# Editing a minibinder against an archaeal oxidase-like domain

The site posed a mixed chemical problem: acidic side chains, exposed backbone and hydrophobic patches lay across its helices, strands and loops, each calling for a different kind of partner. The target was an archaeal protein containing a putative pyridoxamine 5'-phosphate oxidase domain, and the binder had 85 residues and three helices.

Target sequence: MATSEIILEEAPYLNLTTKGRRTGLSRTVELWFAFEDGKLFFLAHENSNWWKDLGKTPRVEIEVGEILFEGTGNLIQEQLEHVFNLFRRKYGDDQVSRWYGGHRSNRRVVAVELGKVLGKRPSEKMRPIELAA

Starting binder: MEHEPEYESEEEAEAMREFLMGRAMERLARRKAKYTVAELEQTHRELNEHIGMSRHRSPDSFLSRMLPVLFAAYREAKRRERAAQ

Backbone model:
């Protein structure tokens, strides 16, 4: 898990895929996130669809650094201030103020617990990455 | 592509991605002094285990961008290890 933790701790954004509440179709959104204690945390705008869709269908997919993970999401609004602090540590006060500086009540707090790494459907094997000295 | 934050334009979205990626690489580089040869070799094994499960590899992805930083960390860790022998 060391490689996965480095990616999860340091990647600047990720893709979250949810299943639409009404359509059943997958939708993907690129999101800022924080990672702590094996969980991903998000600050959704209250008007966005993805957190509402996740509320109905908690199983999601996370793609970060081209590695695909299964995930299970839930709403954890009681951790709002903690997650804002995680975002400030990761993205800096200026960026969080710029993009998240409205009323905090407009944010919905989502946690995603990661599950297994999901494979790409095999059509051609990717070449191994080499650590050369 | 749908994103949050809602950037003001596609040009701003791309600029923000590059800005954020640059900061991420700086943070990763600062962490390199904490890694031993063994930890980096384990990282390499784990990465290759996952790469067959990747959707694809883009030169602009975080995975592709982090590799030079990890390679530099590996070379430095090997140098420290040799100097200690």
């Amino acid at each position: 898990m060391a490689t996965s933790e480095i990616i999860l701790e340091e990647a600047p954004y990720l893709n979250l895929t949810t299943k639409g509440r009404r359509t059943g179709l997958s939708r993907t959104v690129e999101l800022w996130f924080a990672f702590e204690d094996g969980k991903l945390f998000f600050l959704a705008h209250e008007n966005s669809n993805w957190w509402k869709d996740l509320g109905k269908t908690p199983r999601v997919e996370i793609e970060v650094g081209e590695i695909l993970f299964e995930g299970t999401g839930n709403l954890i609004q009681e951790q709002l201030e903690h997650v804002f602090n995680l975002f400030r540590r990761k993205y800096g006060d200026d960026q969080v103020s710029r993009w998240y500086g409205g009323h905090r009540s407009n944010r919905r707090v989502v946690a995603v617990e990661l599950g297994k790494v999901l494979g790409k459907r095999p059509s051609e094997k990717m070449r191994p990455i080499e650590l050369a000295a | 592509m749908e994103h949050e934050p809602e950037y003001e334009s596609e040009e701003e979205a791309e600029a923000m991605r590059e800005f954020l990626m640059g900061r991420a690489m700086e943070r990763l580089a600062r962490r390199k002094a904490k890694y031993t040869v063994a930890e980096l070799e384990q990282t390499h094994r784990e990465l290759n285990e996952h790469i067959g499960m990747s959707r694809h590899r883009s030169p602009d992805s975080f995975l592709s961008r982090m590799l030079p930083v990890l390679f530099a960390a590996y070379r430095e860790a090997k140098r420290r290890e040799r100097a200690a022998q």

Every structure and every verdict on binding was computed, not measured. Each trial made two edits to the best binder so far, called the parent sequence, and was compared with it. Residues belong to the binder unless marked as the target's.

## Trial 1: aspartate in place of Thr43, isoleucine in place of Tyr74

Predicted binding was essentially unchanged, and the parent sequence stayed. Thr43, in the second helix, had hydrogen-bonded through backbone to target Thr3, while Tyr74, in the third, had rested on target Leu131. Neither replacement kept a steady contact, suggesting that both interactions were dispensable.

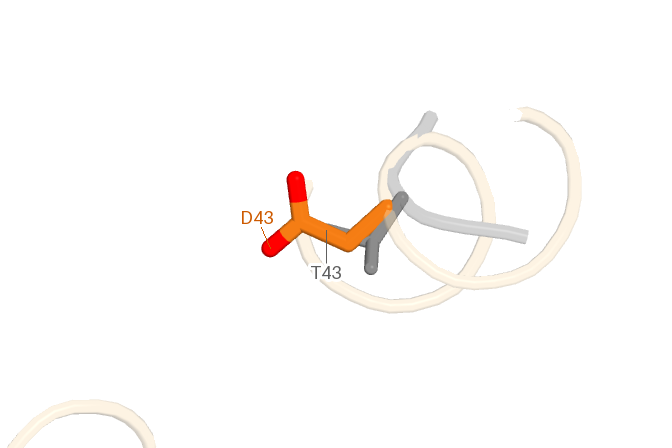
Aspartate in place of Thr43, with no target residue near enough to draw; close-ups show old side chains gray, new ones orange and target residues blue. In every panel, a dashed line is a polar contact in that particular model; a bond that most other predictions lack is treated as absent in the text.

## Trial 2: lysine in place of Glu4, tryptophan in place of Tyr7

The calculation disfavored this pair, and it was dropped. In the N-terminal loop, Glu4 had paired its backbone with target Glu30 and Trp32 and hydrogen-bonded to target His45, Ser48 and Trp50. Tyr7 had engaged target Trp32 and Trp99. Both positions disengaged and the binder shifted, plausibly because lysine cannot accept hydrogen bonds as a carboxylate does and tryptophan lacks tyrosine's hydroxyl.

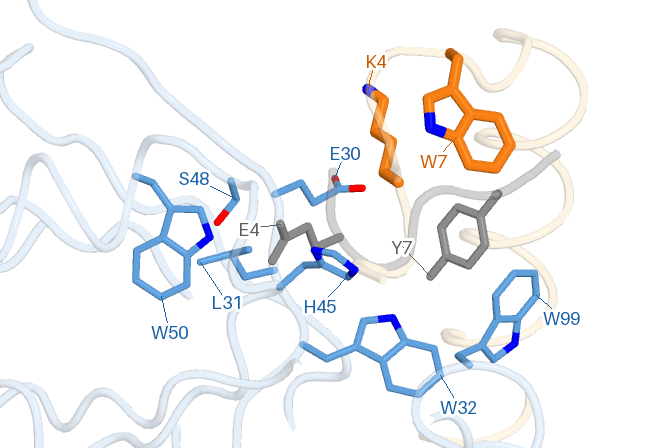
Lysine in place of Glu4 and tryptophan in place of Tyr7, with target Glu30, Trp32, His45, Ser48, Trp50 and Trp99.

## Trial 3: alanine in place of Glu2, serine in place of Thr43

The predicted effect was neutral, so neither edit was kept. Ala2 lost the packing against target Val29 but preserved the backbone hydrogen bond to target Glu30, which needs no particular side chain. Ser43 only grazed target Thr3.

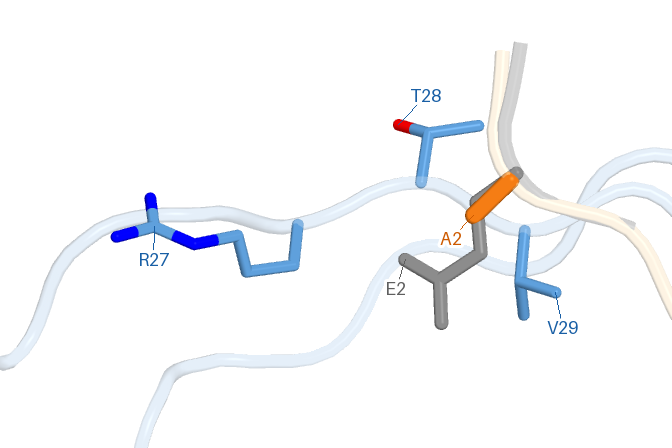
Alanine in place of Glu2, with target Arg27, Thr28 and Val29.

## Trial 4: glutamine in place of Met53, asparagine in place of Arg55

The modelled interaction held level, leaving the parent sequence in place. Met53, ending the second helix, had lain against target Val117 and Gly119. Arg55, in the following loop, had formed a salt bridge with target Glu63. The amides made no lasting contacts, apparently at little cost.

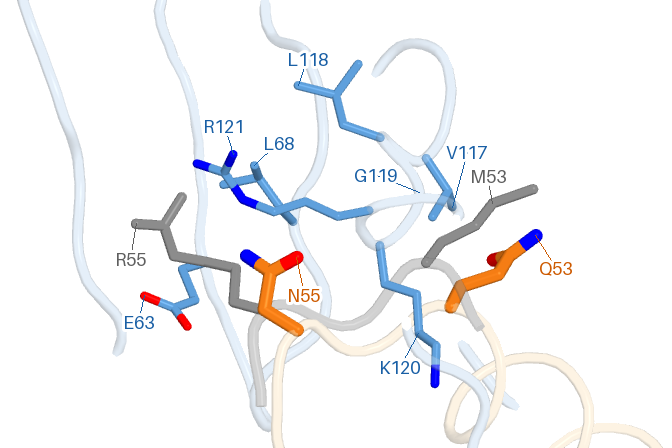
Glutamine in place of Met53 and asparagine in place of Arg55, with target Glu63, Leu68 and Val117 through Arg121.

## Trial 5: alanine in place of Ser54, arginine in place of Pro68

This design was predicted to bind better and became the parent sequence. Ser54 had only brushed the target, whereas Ala54 packed against target Glu66 and Met126, where a methyl group may fit without burying a hydroxyl. Position 68 made no steady contact before or after, but removing proline could have stabilized the third helix. Either edit might account for the gain.

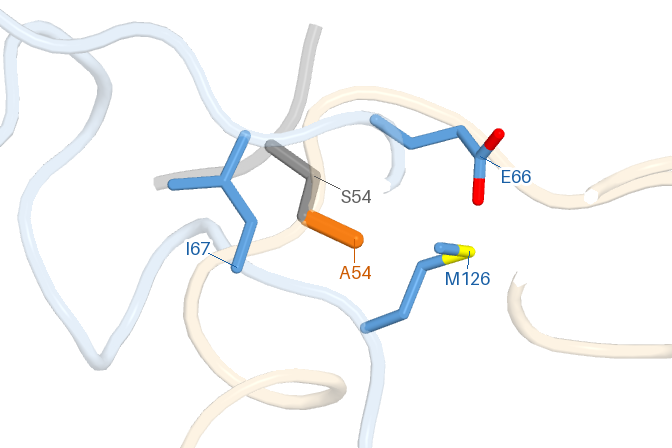
Alanine in place of Ser54, with target Glu66, Ile67 and Met126.

## Trial 6: phenylalanine in place of Met1, phenylalanine in place of Leu67

The calculation showed no preference, and both edits were set aside. Met1 had touched target Asn15, Thr28 and Glu30, of which Phe1 kept only the last. Phe67 met target Ile129 as leucine had, so the rings offered no evident advantage.

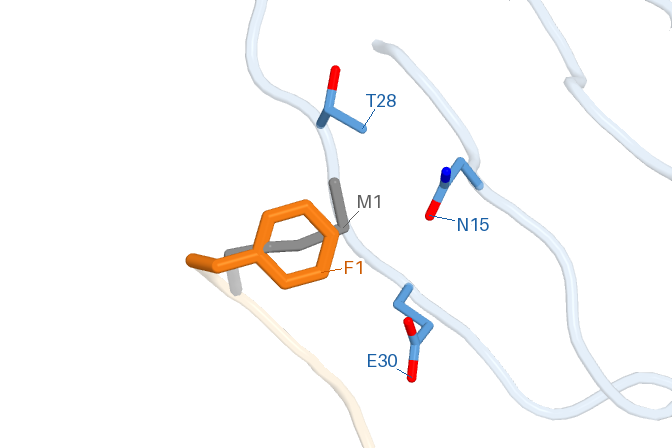
Phenylalanine in place of Met1, with target Asn15, Thr28 and Glu30.

## Trial 7: valine in place of Ala54, valine in place of Leu63

The modelled interaction got weaker, and the pair was discarded. Val54 left target Glu66 and Met126 for target Glu124 and Lys125. In the third helix, Val63 lost leucine's contact with target Ile7 and its backbone hydrogen bond to target Glu66. Valine may have been too bulky at one position and too short at the other.

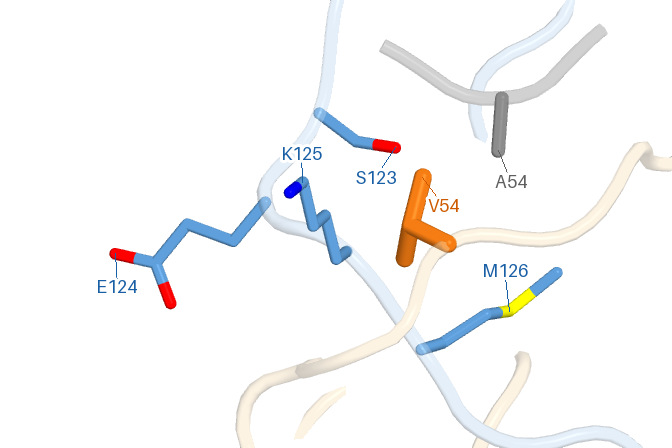
Valine in place of Ala54, with target Ser123 through Met126.

## Trial 8: aspartate in place of Met53, arginine in place of His56

Predicted binding stayed about the same, as did the parent sequence. Asp53 gave up the hydrophobic contact with target Val117. His56 had packed on target Glu66, but Arg56 merely skimmed target Ser123 and Met126, while neighboring Arg57 gained a salt bridge to target Glu66.

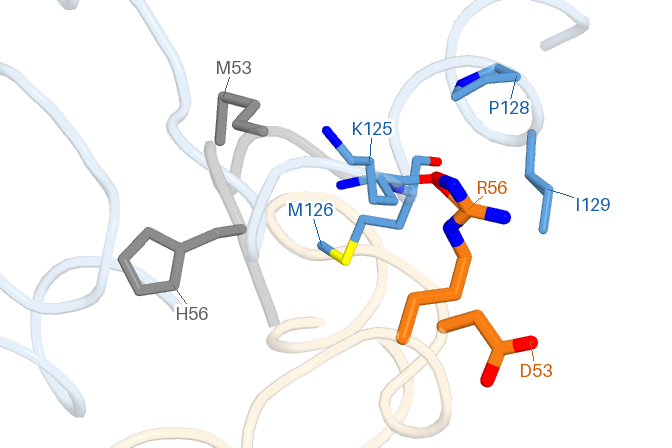
Arginine in place of His56 and aspartate in place of Met53, with target Lys125, Met126, Pro128 and Ile129.

## Trial 9: lysine in place of Ala54, asparagine in place of Phe62

The predicted effect was strongly negative, and neither edit survived. Phe62, in the third helix, had covered target Ile7, Glu10, Ala11, Pro12 and Gly65; Asn62 offered only a hydrogen bond to target Tyr13. Lys54 retained target Met126 but lost target Glu66, and the binder moved. Uncovering that largely nonpolar patch probably hurt, though the lysine may have contributed.

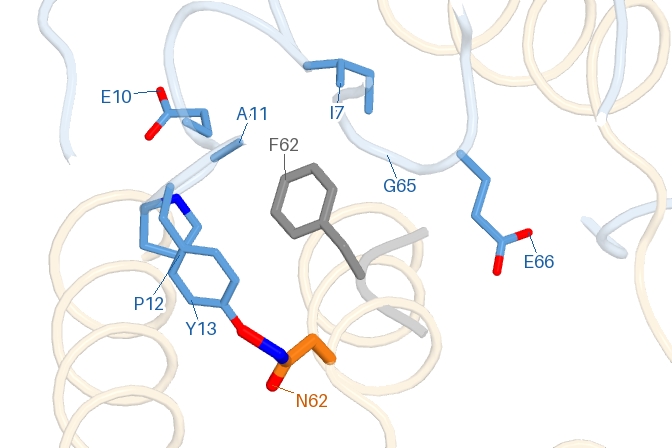
Asparagine in place of Phe62, with target Ile7, Glu10 through Tyr13, Gly65 and Glu66.

## Trial 10: glutamine in place of Glu49, tyrosine in place of Ala54

This variant was predicted to bind worse and was abandoned. Glu49, in the second helix, had scarcely reached target Thr3, and glutamine made no steady contact. Tyr54 lost both of alanine's partners, target Glu66 and Met126, again suggesting little room there.

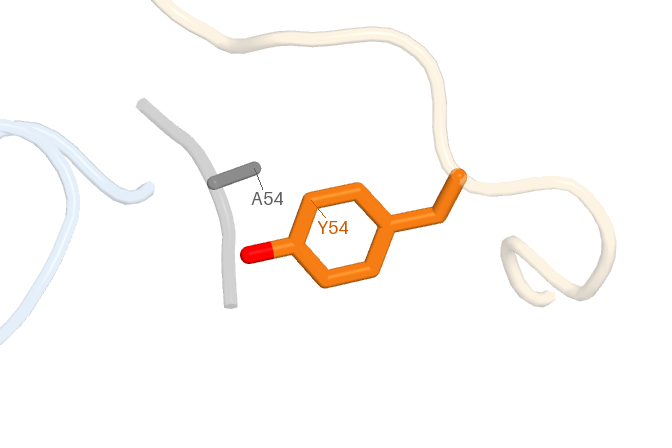
Tyrosine in place of Ala54, with no target residue near enough to draw.

## Trial 11: leucine in place of His50, arginine in place of His56

The modelled interaction got stronger, and both edits entered the parent sequence. Leu50 stayed against target Thr3 and Ser4, though without histidine's hydrogen bond; leucine may have helped by favoring the second helix. Arg56 kept the packing on target Glu66 and added a salt bridge to target Glu63. That bridge had not formed in trial 8, so arginine's value appeared to depend on its neighbors.

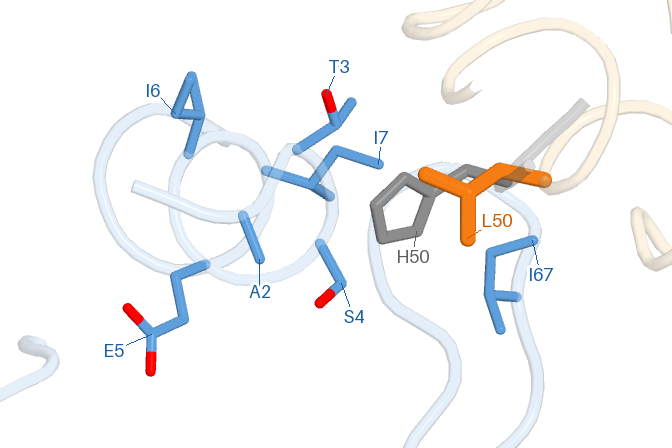
Leucine in place of His50, with target Ala2 through Ile7 and Ile67.

## Trial 12: phenylalanine in place of Lys32, glutamate in place of Phe71

The calculation favored these edits, and they were carried forward. In the first helix, Phe32 only grazed target Ile6, as lysine had. In the third, Glu71 surrendered most of phenylalanine's packing on target Ile129, Glu130 and Leu131. Although Arg27 gained packing on target Glu10, the contacts did not explain the improvement.

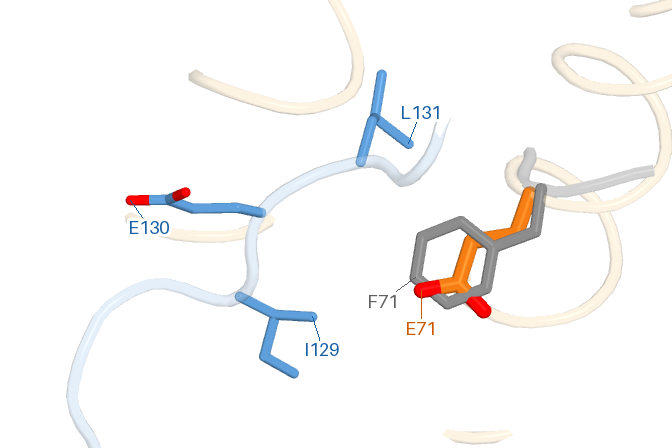
Glutamate in place of Phe71, with target Ile129, Glu130 and Leu131.

## Trial 13: alanine in place of Met21, asparagine in place of Leu63

The predicted effect was negative, so the parent sequence stood. Ala21, in the first helix, hardly reached target Pro12, which methionine had covered. Asn63 hydrogen-bonded to target Gly65 and Glu66 but lost target Ile7 and Ile67. As with valine, the result was consistent with a need for leucine's hydrophobic reach.

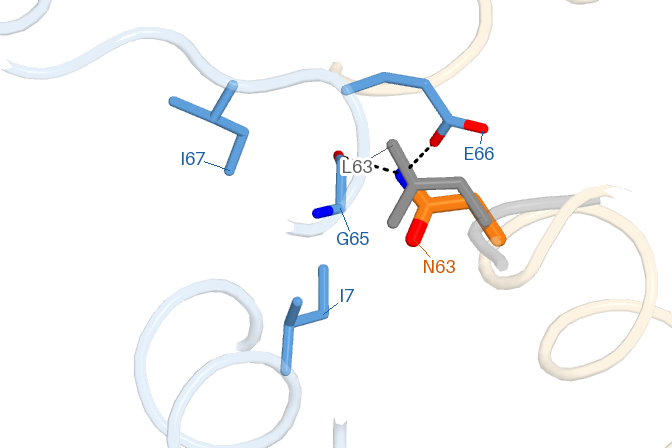
Asparagine in place of Leu63, with target Ile7, Gly65, Glu66 and Ile67.

## Trial 14: proline in place of Arg57, lysine in place of Phe62

Predicted binding worsened, and the edits were dropped. Pro57 lost arginine's contact with target Met126. Lys62 still reached target Pro12 and Gly65 and added target Tyr13, but left target Ile7, Glu10 and Ala11. A flexible chain seemed a poor substitute for the flat ring, although proline may also have distorted the loop.

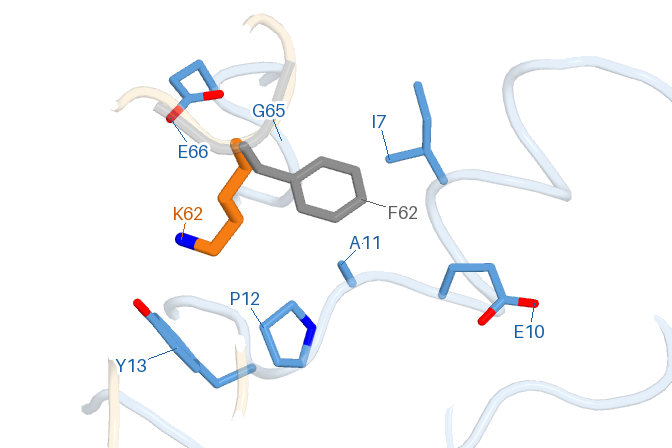
Lysine in place of Phe62, with target Ile7, Glu10 through Tyr13, Gly65 and Glu66.

## Trial 15: arginine in place of Ala33, glutamine in place of Asn48

The calculation was indifferent, and nothing was adopted. Position 33, in the first helix, had no steady target partner either way. Gln48, in the second, lost asparagine's packing on target Pro128 and its hydrogen bond to the backbone of target Ile129, which thus appeared expendable.

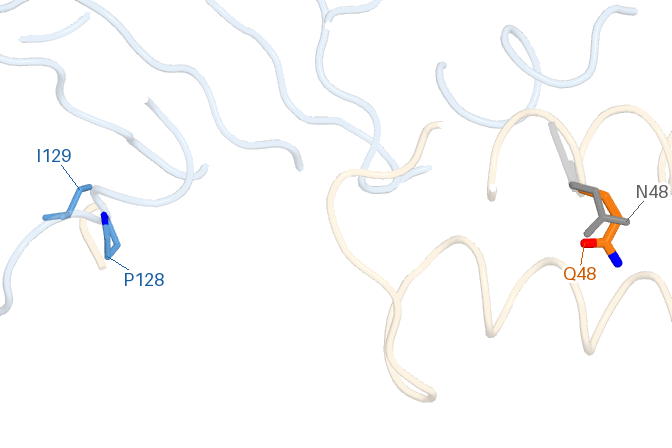
Glutamine in place of Asn48, with target Pro128 and Ile129.

## Trial 16: lysine in place of Ala24, tryptophan in place of Tyr74

The modelled interaction was no stronger or weaker, so the parent sequence remained. From the first helix, Lys24 packed against target Glu10 and Pro12, which alanine had only brushed, and hydrogen-bonded to the backbone of target Lys90. Trp74 extended tyrosine's contacts to target Ala133. Extra contact alone did not improve the prediction.

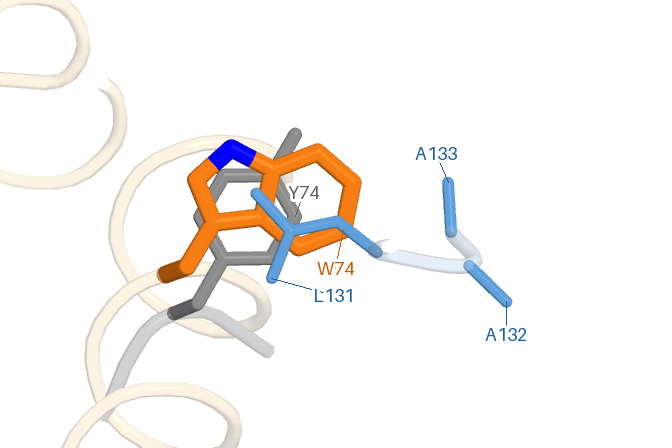
Tryptophan in place of Tyr74, with target Leu131, Ala132 and Ala133.

## Trial 17: valine in place of Glu2, serine in place of Arg31

The predicted effect was negligible, and the pair was not retained. Val2 reproduced glutamate's contacts with target Val29 and Glu30. Ser31, in the first helix, lost salt bridges to target Glu9 and Glu10, perhaps cheaply because water competes for such charges.

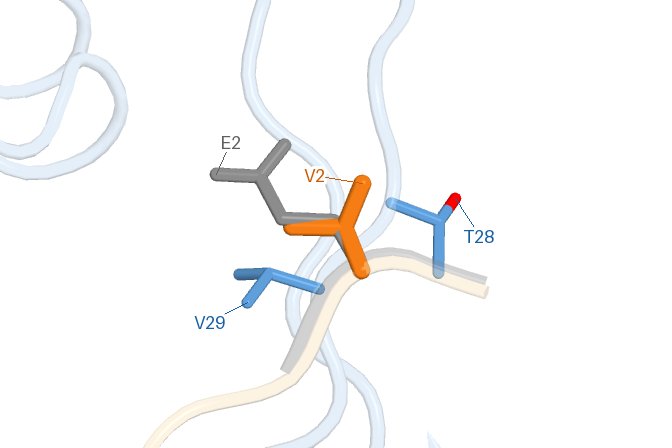
Valine in place of Glu2, with target Thr28 and Val29.

## Trial 18: leucine in place of Met21, leucine in place of Arg27

This design was predicted to bind about as well as the parent sequence, which was kept. Leu21 preserved the hydrophobic contact with target Pro12. Leu27 gave up a salt bridge to target Glu10, another first-helix charge pair that seemed optional.

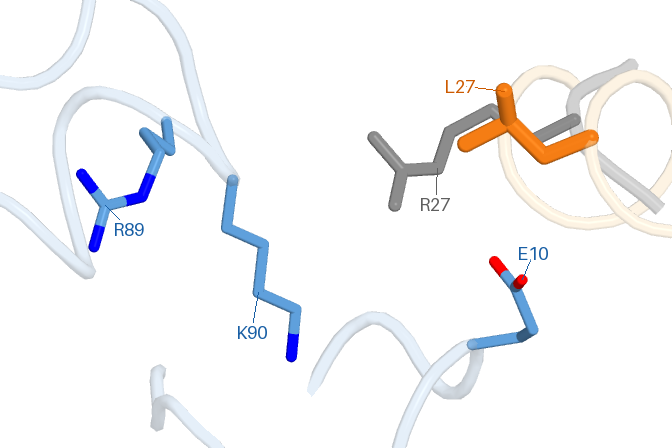
Leucine in place of Arg27, with target Glu10, Arg89 and Lys90.

## Trial 19: aspartate in place of Pro5, tyrosine in place of Ala24

The calculation disfavored the pair, and it was rejected. Pro5 had nestled against target Trp32, Trp99 and Tyr100. Asp5 left these rings, and the backbone bonds from Glu2 and Glu4 to target Glu30 disappeared. Tyr24 made the same contacts as lysine in the neutral trial 16, so losing proline was the likelier cause.

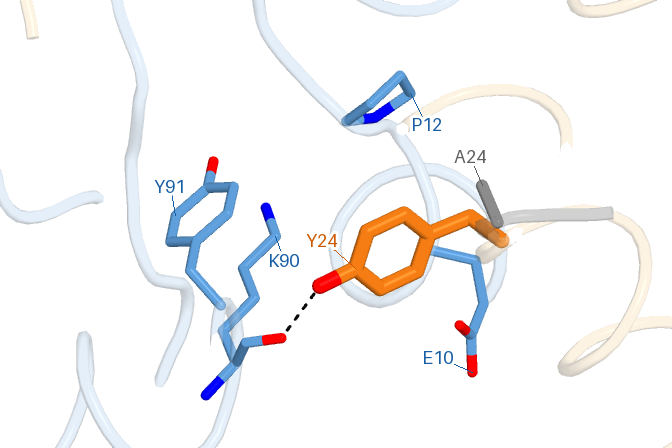
Tyrosine in place of Ala24, with target Glu10, Pro12, Lys90 and Tyr91.

## What this target wants from a binder

The best design came from trial 12 and carried Phe32, Leu50, Ala54, Arg56, Arg68 and Glu71. It was predicted to bind far better than the start, with a confidently modelled interface.

Final binder: MEHEPEYESEEEAEAMREFLMGRAMERLARRFAKYTVAELEQTHRELNELIGMARRRSPDSFLSRMLRVLEAAYREAKRRERAAQ

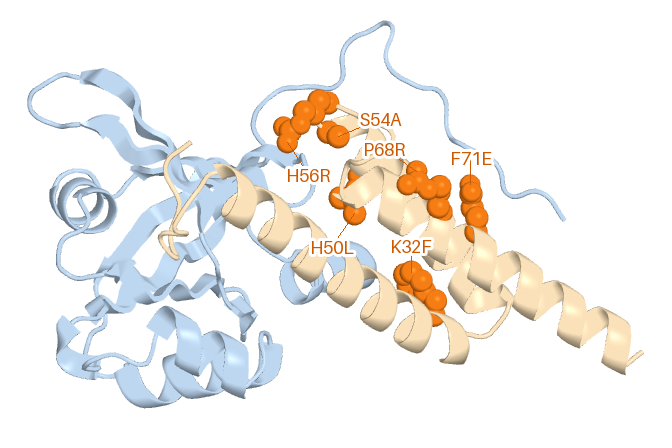
The final complex, with the target pale blue, the binder pale orange and side chains that differ from the start as orange spheres.

Because edits came in pairs, individual roles remained inferences. The predictions favored an N-terminal loop with a hydrogen-bond acceptor at Glu4, a proline against the target's aromatic rings at position 5, and Tyr7 beside target Trp32. They also favored an aromatic ring at position 62 over target Ile7, Ala11 and Pro12, with Leu63 reaching target Ile7 and Ile67. Between these positions in the sequence, the preferred combination was Leu50, a small Ala54 against target Glu66, and a positive Arg56 able to reach target Glu63.

Positions 2, 43, 53 and 74 tolerated varied side chains, and the salt bridges from Arg27 or Arg31 could be spared. The predictions argued against charge reversal at position 4, acid in place of Pro5, bulk at 54, polar replacements at 62, and shorter or polar side chains at 63.